# Side-chain edits in a minibinder against a DUF952 protein

The target was a DUF952 domain-containing protein from Pseudomonadota.

Target sequence: MSTIYKICPAEAWREAERAGAYRGSPDDQHDGFIHFSTAAQLGGTLAKHFAGQAGLVLVSAPAAAFGDVLRWEPSRGGDLFPHLYGDFDPKLAEVVTPLALDADGRHRLPEALS

Starting binder sequence: PREEYRRLRRILRERASEAQRLAQRVYNAYAAYPAQGMTPEGEARGDAAYDVFKKAQHQNRRLRLRLEALEAAL

Here is the predicted structure of the unmutated complex.
Amino acid sequence: MSTIYKICPAEAWREAERAGAYRGSPDDQHDGFIHFSTAAQLGGTLAKHFAGQAGLVLVSAPAAAFGDVLRWEPSRGGDLFPHLYGDFDPKLAEVVTPLALDADGRHRLPEALS
Amino acid sequence: PREEYRRLRRILRERASEAQRLAQRVYNAYAAYPAQGMTPEGEARGDAAYDVFKKAQHQNRRLRLRLEALEAAL
Repeated sequence: MSTIYKICPAEAWREAERAGAYRGSPDDQHDGFIHFSTAAQLGGTLAKHFAGQAGLVLVSAPAAAFGDVLRWEPSRGGDLFPHLYGDFDPKLAEVVTPLALDADGRHRLPEALS
Repeated sequence: PREEYRRLRRILRERASEAQRLAQRVYNAYAAYPAQGMTPEGEARGDAAYDVFKKAQHQNRRLRLRLEALEAAL
């Protein structure tokens, strides 16, 4: 069973919990699906899209929980990324972990991911 | 309004299936080079397939937005 991860602002996640649905970032809404990452993809996602941003959480969920609306689609370069064509129900989240920035502005991934 | 909604759902379902086939072509185009390393020609073929797939995704998003607007009006 693979675990997939969403990086988002902590405040957005709290709002999603109150509303009963996480609808995605502005970029997700523009693209029409919520972007997730595998554990192996998190470093690249953080570096490419979230460099230096504070106030983020890492939200895990089992890929199997989403059924057919989770699709594994290629990025440039050919790697498959999990894309969720629907809202992310916060009840499906397993772990929510704050992402700290180190002195260099890089995010420190939780040891539990490895 | 109900009939238009059902028609657009059918079209989107078909286009989503096509997008999945395009996604497979992207994966296959890049996967042809993992053991030998990526050549400029191989990368270009993968990138071309990716661009076609991405265009299809953007077109399908426009249809989904129309479908959502119709659903909200029902």

All structures and binding effects described here were computed, and none was measured.

## 1. Tyr30→Leu

Tyr30→Leu, in the binder's first helix, was predicted to impair binding relative to the starting design, which remained the parent. The tyrosine had lain against target Gly77 and Gly78 and hydrogen-bonded to the Gly77 backbone. With leucine, the binder could not be placed reliably. A flat, polar ring probably suited this exposed loop backbone better than a branched hydrocarbon.

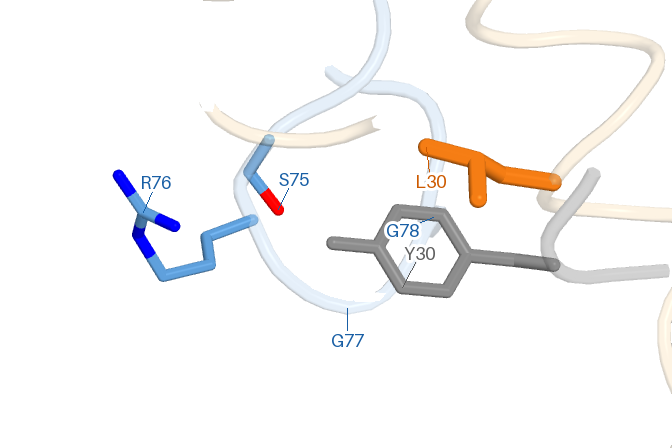
Tyr30→Leu overlaid on the parent's pose, with the old side chain gray, the new one orange and target Ser75, Arg76, Gly77 and Gly78 blue. These views use one predicted model apiece and draw its polar contacts as dashes; the discussion ignores those that don't recur across predictions.

## 2. Pro34→Arg

The design carrying Pro34→Arg in helix 1 was expected to be a much stronger binder and became the parent. Proline had made no consistent contact, whereas arginine hydrogen-bonded to the backbone of target Gly77 and formed a salt bridge with target Asp79. Its length and positive charge apparently extended the interface, although removing proline may also have helped the helix.

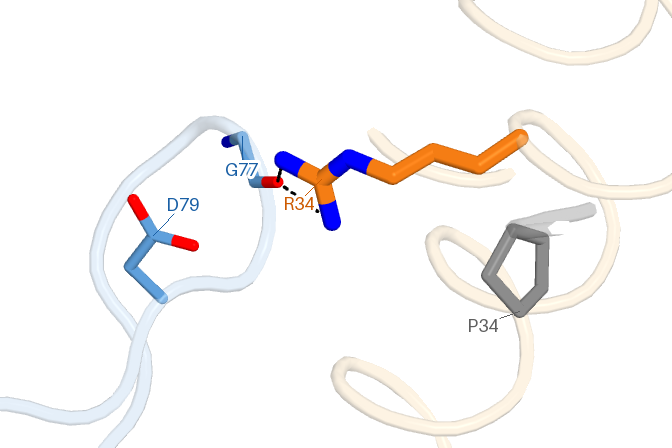
Pro34→Arg beside target Gly77 and Asp79.

## 3. Ala23→Tyr

Ala23→Tyr, in helix 1, was strongly disfavored by the calculation. Alanine had rested against target Pro74. The variant bound in a different modelled pose, with tyrosine against target Gly43 and Leu109 and hydrogen-bonded to the His107 backbone. The original site probably lacked room for the ring.

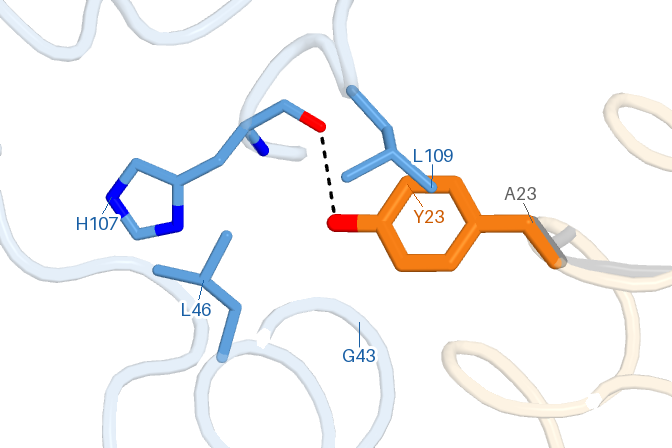
Ala23→Tyr near target Gly43, Leu46, His107 and Leu109, with the parent overlaid on the variant's pose.

## 4. Arg64→Gln

In helix 2, Arg64→Gln was predicted to be neutral and was not kept. Arginine had leaned on target Tyr85, while glutamine only grazed target Gly32. Nearby, binder Arg61 lost its hydrogen bond to the target's His30 backbone but gained contact with Asp31. The packing supplied by Arg64 therefore seemed dispensable.

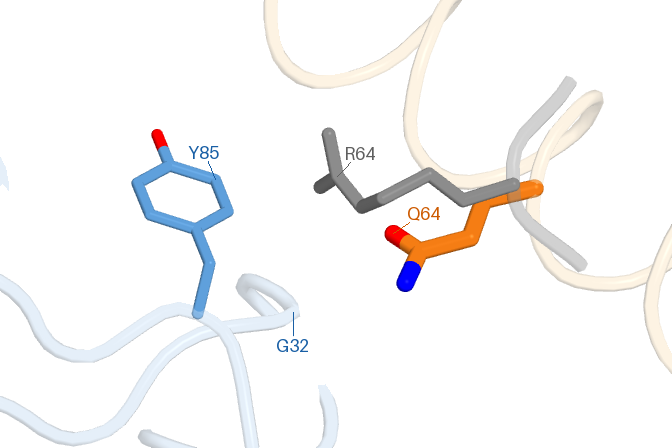
Arg64→Gln with target Gly32 and Tyr85.

## 5. Ala23→Val and Gln57→Tyr

Combining Ala23→Val in helix 1 with Gln57→Tyr in helix 2 gave a design that came out far behind in the prediction. In the parent, alanine touched target Pro74, and glutamine lay against target Phe33 while hydrogen-bonding to Glu73 and Tyr85. No trustworthy pose emerged for the variant. Either larger side chain could have crowded the interface, and their effects could not be separated.

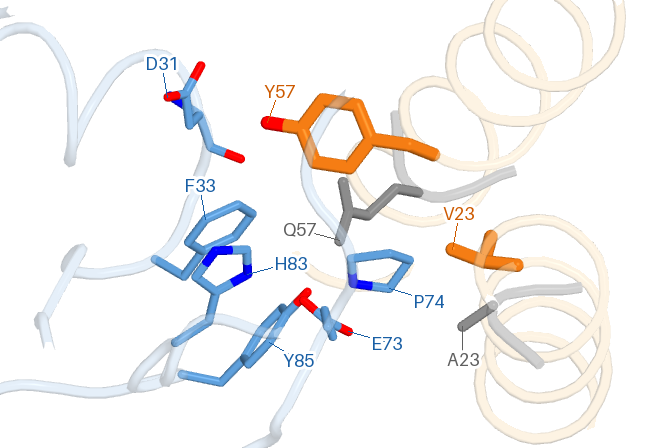
Ala23→Val and Gln57→Tyr overlaid on the parent's pose, near target Phe33, Glu73, Pro74 and Tyr85.

## 6. Ala23→Val and Lys54→Leu

Ala23→Val with Lys54→Leu, in helix 2, was predicted to impair binding severely. Lysine had only brushed target Phe33, and the variant's placement was too uncertain to assign contacts. A second poor result with valine was consistent with limited space beside target Pro74, though the loss of lysine's charge could also have contributed.

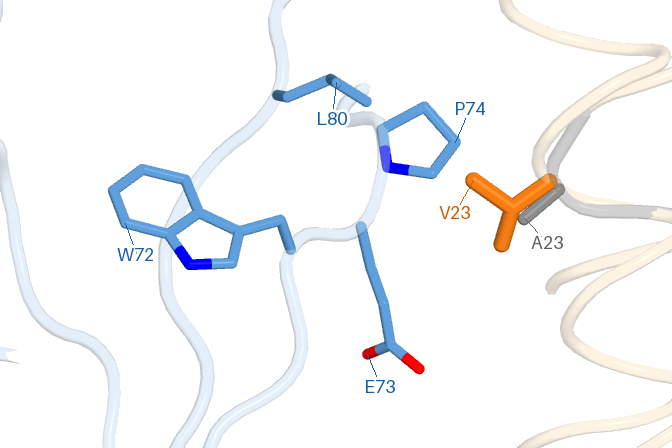
Ala23→Val overlaid on the parent's pose, with target Trp72, Glu73, Pro74 and Leu80.

## 7. Tyr30→His

With Tyr30→His, the design was expected to be a weaker binder than its parent. Histidine still lay against target Gly77 and Gly78 but lost tyrosine's contact with Arg76 and its hydrogen bond to the Gly77 backbone. Taken with the leucine result, this suggested that the loop favored tyrosine's full reach and hydroxyl group.

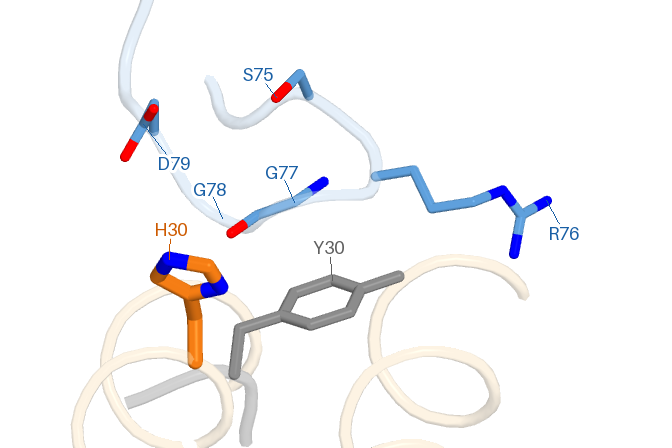
Tyr30→His beside target residues Ser75 to Asp79.

## 8. Phe53→Leu

Phe53→Leu, in helix 2, was predicted to be highly deleterious. The phenyl ring had covered both Glu73 and Pro74 on a target strand, whereas leucine reached only Pro74. Binder Arg61 also lost its bond to the target's His30 backbone, and binder Arg64 left target Tyr85. Hydrophobicity alone seemed insufficient here, and the broad ring may have helped seat the whole helix.

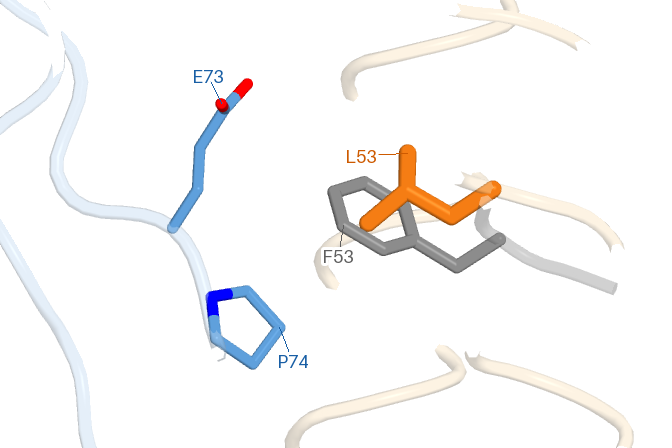
Phe53→Leu with target Glu73 and Pro74.

## 9. Tyr27→Val

Tyr27→Val, in helix 1, came out ahead in the prediction and joined Arg34 in the parent. Tyrosine had rested on target Leu80, while valine made only glancing contact with target Pro74, Gly78 and Leu80. These contacts did not explain the gain, although a smaller side chain might have let its neighbors settle more comfortably.

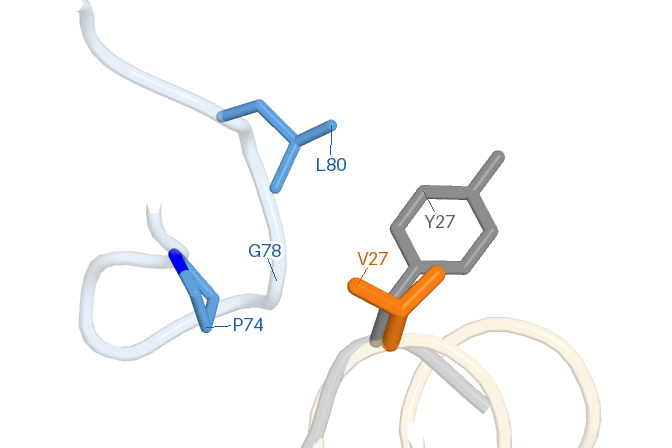
Tyr27→Val near target Pro74, Gly78 and Leu80.

## 10. Phe53→Ile and Gln57→Tyr

The helix 2 pair Phe53→Ile and Gln57→Tyr was heavily disfavored by the calculation. Isoleucine held neither of phenylalanine's contacts with target Glu73 and Pro74. Tyrosine touched target Phe33 and Glu73 and kept a hydrogen bond to the latter, but lacked glutamine's bond to Tyr85. Design 8 made the missing phenyl ring a plausible cause, without excluding a cost at position 57.

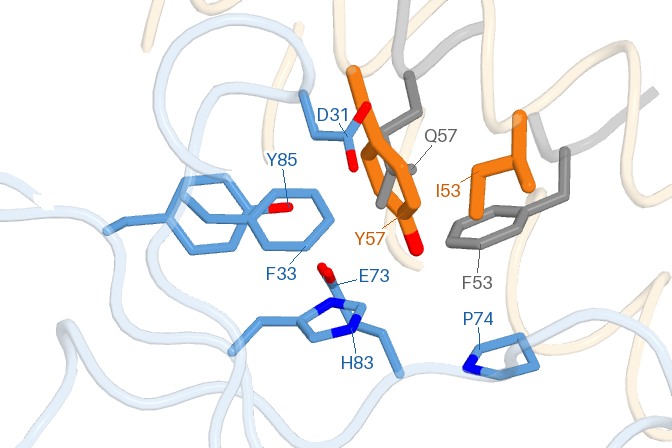
Phe53→Ile and Gln57→Tyr with target Phe33, Glu73, Pro74 and Tyr85.

## 11. Tyr50→Leu and Arg64→Leu

Tyr50→Leu and Arg64→Leu, both in helix 2, were expected to yield a much weaker binder. Like tyrosine, Leu50 contacted target Ser75 and Arg76. Leu64 lost touch with target Tyr85, and binder Arg61 lost its backbone bonds to target Gln29 and His30. Because glutamine had been tolerated at position 64, poorer coverage of Arg76 without the aromatic ring was a possible explanation, but neither edit was tested alone.

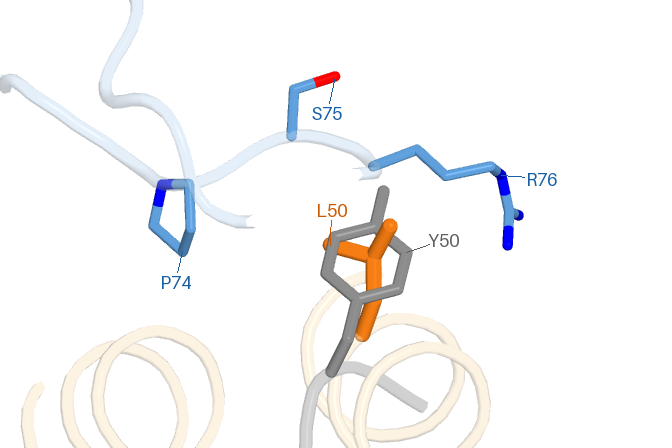
Tyr50→Leu beside target Pro74, Ser75 and Arg76.

## 12. Val26→Tyr and Tyr30→Asp

In helix 1, Val26→Tyr and Tyr30→Asp together were predicted to impair binding greatly. Valine had contacted target Pro74, and Tyr30 had covered the target loop from Arg76 to Gly78. The variant had no dependable pose. Added bulk beside the proline, a short acid facing the loop's backbone carbonyls, or both may have been responsible.

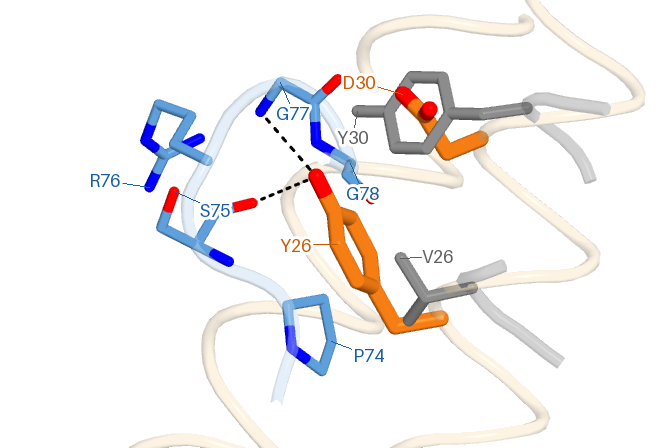
Val26→Tyr and Tyr30→Asp with target residues Pro74 to Gly78.

## 13. Asp47→Asn

Asp47→Asn, in helix 2, came out level with the parent in the prediction and was not adopted. The neutral amide gave up a salt bridge with target Arg76 and scarcely touched that residue. Binder Asp51, which also paired with Arg76, may have provided enough negative charge.

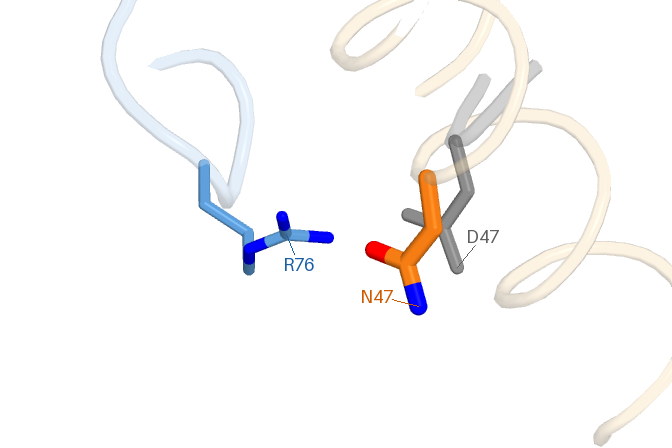
Asp47→Asn beside target Arg76.

## 14. Leu65→Arg

Leu65→Arg, late in helix 2, was predicted to be neutral, so the parent stood. Leucine had made no lasting contact, while arginine hydrogen-bonded to the backbone of target Gln29. Such a peripheral bond may barely have repaid the cost of ordering and desolvating a flexible side chain.

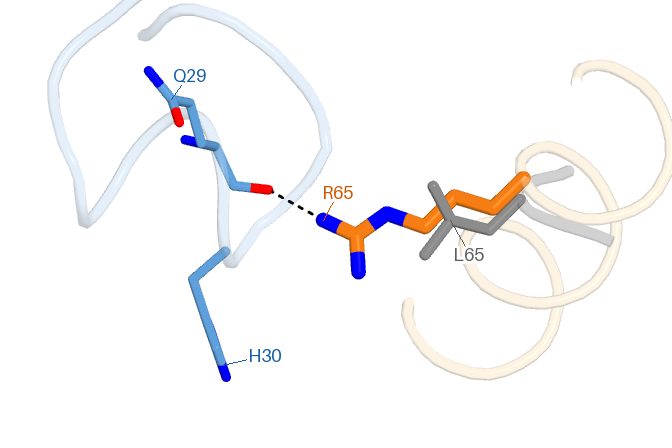
Leu65→Arg near target Gln29 and His30.

## 15. Arg61→Ser

Arg61→Ser, in helix 2, was neither favored nor disfavored by the calculation and was set aside. Arginine had hydrogen-bonded to the backbones of target Gln29 and His30 and lain along His30, Asp31 and Gly32. Serine bonded to the Asp31 backbone instead, and binder Val27 settled against target Pro74. Either these contacts compensated or arginine's had contributed little.

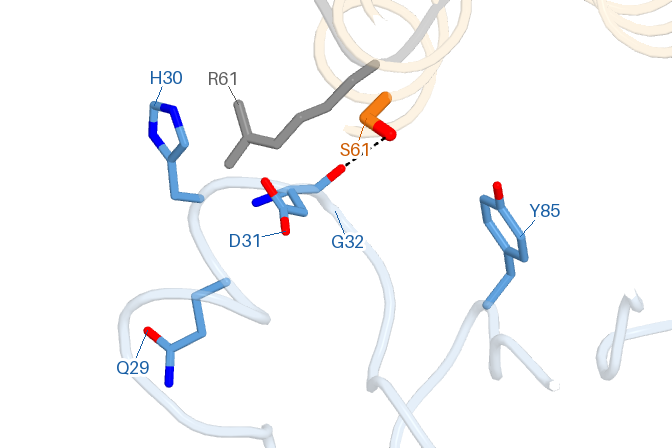
Arg61→Ser with target Gln29, His30, Asp31, Gly32 and Tyr85.

## 16. Gln57→Met and Arg64→Lys

Together, Gln57→Met and Arg64→Lys were predicted to be strongly deleterious. Methionine touched target Phe33 and Tyr85 but lacked glutamine's hydrogen bonds to Glu73 and Tyr85, and lysine found no regular partner. Binder His58 gained contact with target Asp31, while binder Arg61 lost its bond to target His30. Loss of the amide at position 57 seemed the likelier cause, although it was not isolated.

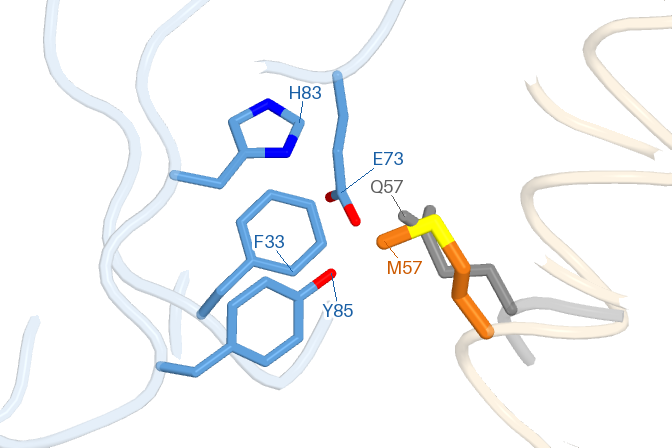
Gln57→Met among target Phe33, Glu73, His83 and Tyr85.

## 17. Gln59→Glu

Gln59→Glu, in helix 2, left predicted binding about the same and was not retained. Neither side chain engaged the target consistently, which probably explained why the added charge mattered so little.

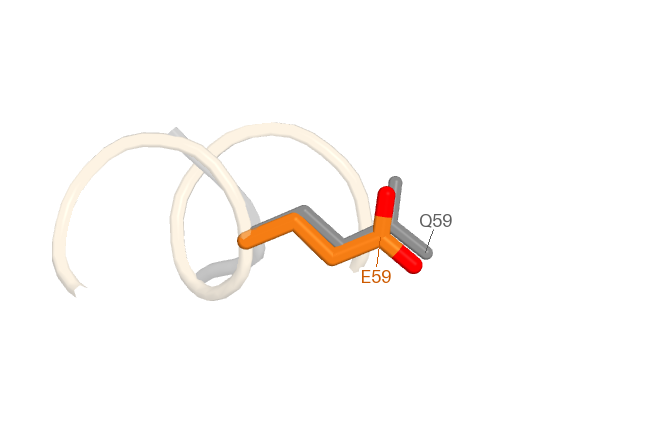
Gln59→Glu, with no target residue close enough to be drawn.

## 18. Tyr5→Ile and Arg64→Glu

Tyr5→Ile in helix 1 and Arg64→Glu in helix 2 were jointly predicted to improve binding, and both passed into the parent. Neither residue at position 5 held contact with the target. At position 64, packing against target Tyr85 gave way to a salt bridge with target Arg71. Binder Lys54 gained a salt bridge with target Asp31, while binder Arg61 moved its backbone bonding from target Gln29 and His30 to Gly32 and came against Tyr85. Better charge matching plausibly explained the gain, though a contribution from Ile5 could not be excluded.

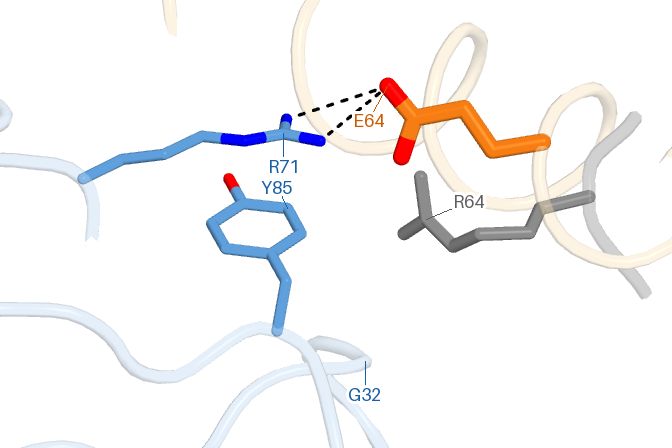
Arg64→Glu with target Gly32, Arg71 and Tyr85.

## 19. Ala23→Met and Lys54→Tyr

The design with Ala23→Met and Lys54→Tyr came out far behind its parent in the prediction. It could not be positioned with confidence, leaving its contacts unknown. Methionine may have crowded target Pro74, where alanine had fitted, and tyrosine lacked the charge for lysine's salt bridge with target Asp31. Either edit could have been costly.

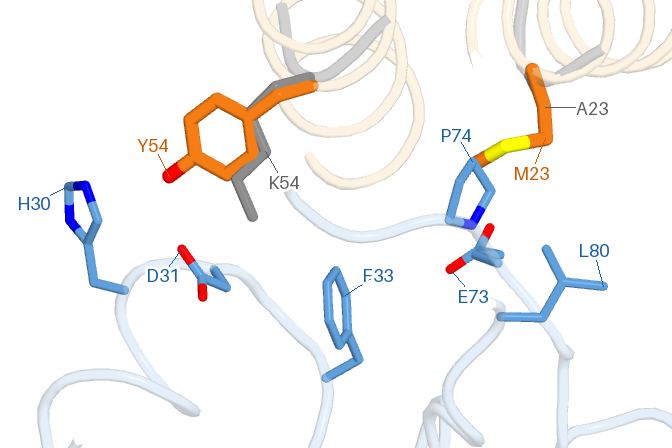
Ala23→Met and Lys54→Tyr overlaid on the parent's pose, near target Asp31, Phe33, Glu73 and Pro74.

## The final design and the target's preferences

Design 18 was the best overall. It carried Tyr5→Ile, Tyr27→Val, Pro34→Arg and Arg64→Glu, had a confidently modelled interface, and was expected to be a much stronger binder than the starting design.

Final binder sequence: PREEIRRLRRILRERASEAQRLAQRVVNAYAAYRAQGMTPEGEARGDAAYDVFKKAQHQNRRLELRLEALEAAL

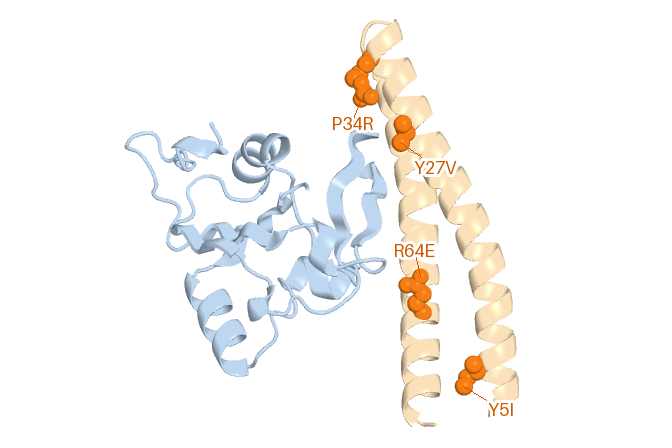
The whole final complex, with the target pale blue, the binder pale orange and side chains that differ from the start as orange spheres.

The predictions favored a close fit around target Pro74, supplied by the binder's small Ala23, compact Val26 and aromatic Phe53, with valine preferred over tyrosine at nearby position 27. Along target Ser75 to Gly78, the favored designs carried tyrosines at binder positions 30 and 50 and a long, positive side chain at 34. Tyr30 and Arg34 both hydrogen-bonded to the target's Gly77 backbone, although the salt bridge from Arg34 to target Asp79 was absent from the final model.

The favored polar arrangement placed the amide of binder Gln57 against target Phe33, bonded to Glu73 and Tyr85. Around it lay complementary charges: binder Asp47 and Asp51 faced target Arg76, binder Lys54 faced target Asp31, and binder Glu64 faced target Arg71. Not every polar contact mattered equally, since single edits at binder positions 47, 61 and 65 were predicted to be neutral.

The calculations disfavored every design that enlarged Ala23 or replaced Tyr30 or Phe53. Designs replacing Val26, Tyr50, Lys54 or Gln57 were also disfavored, but that evidence came only from paired edits.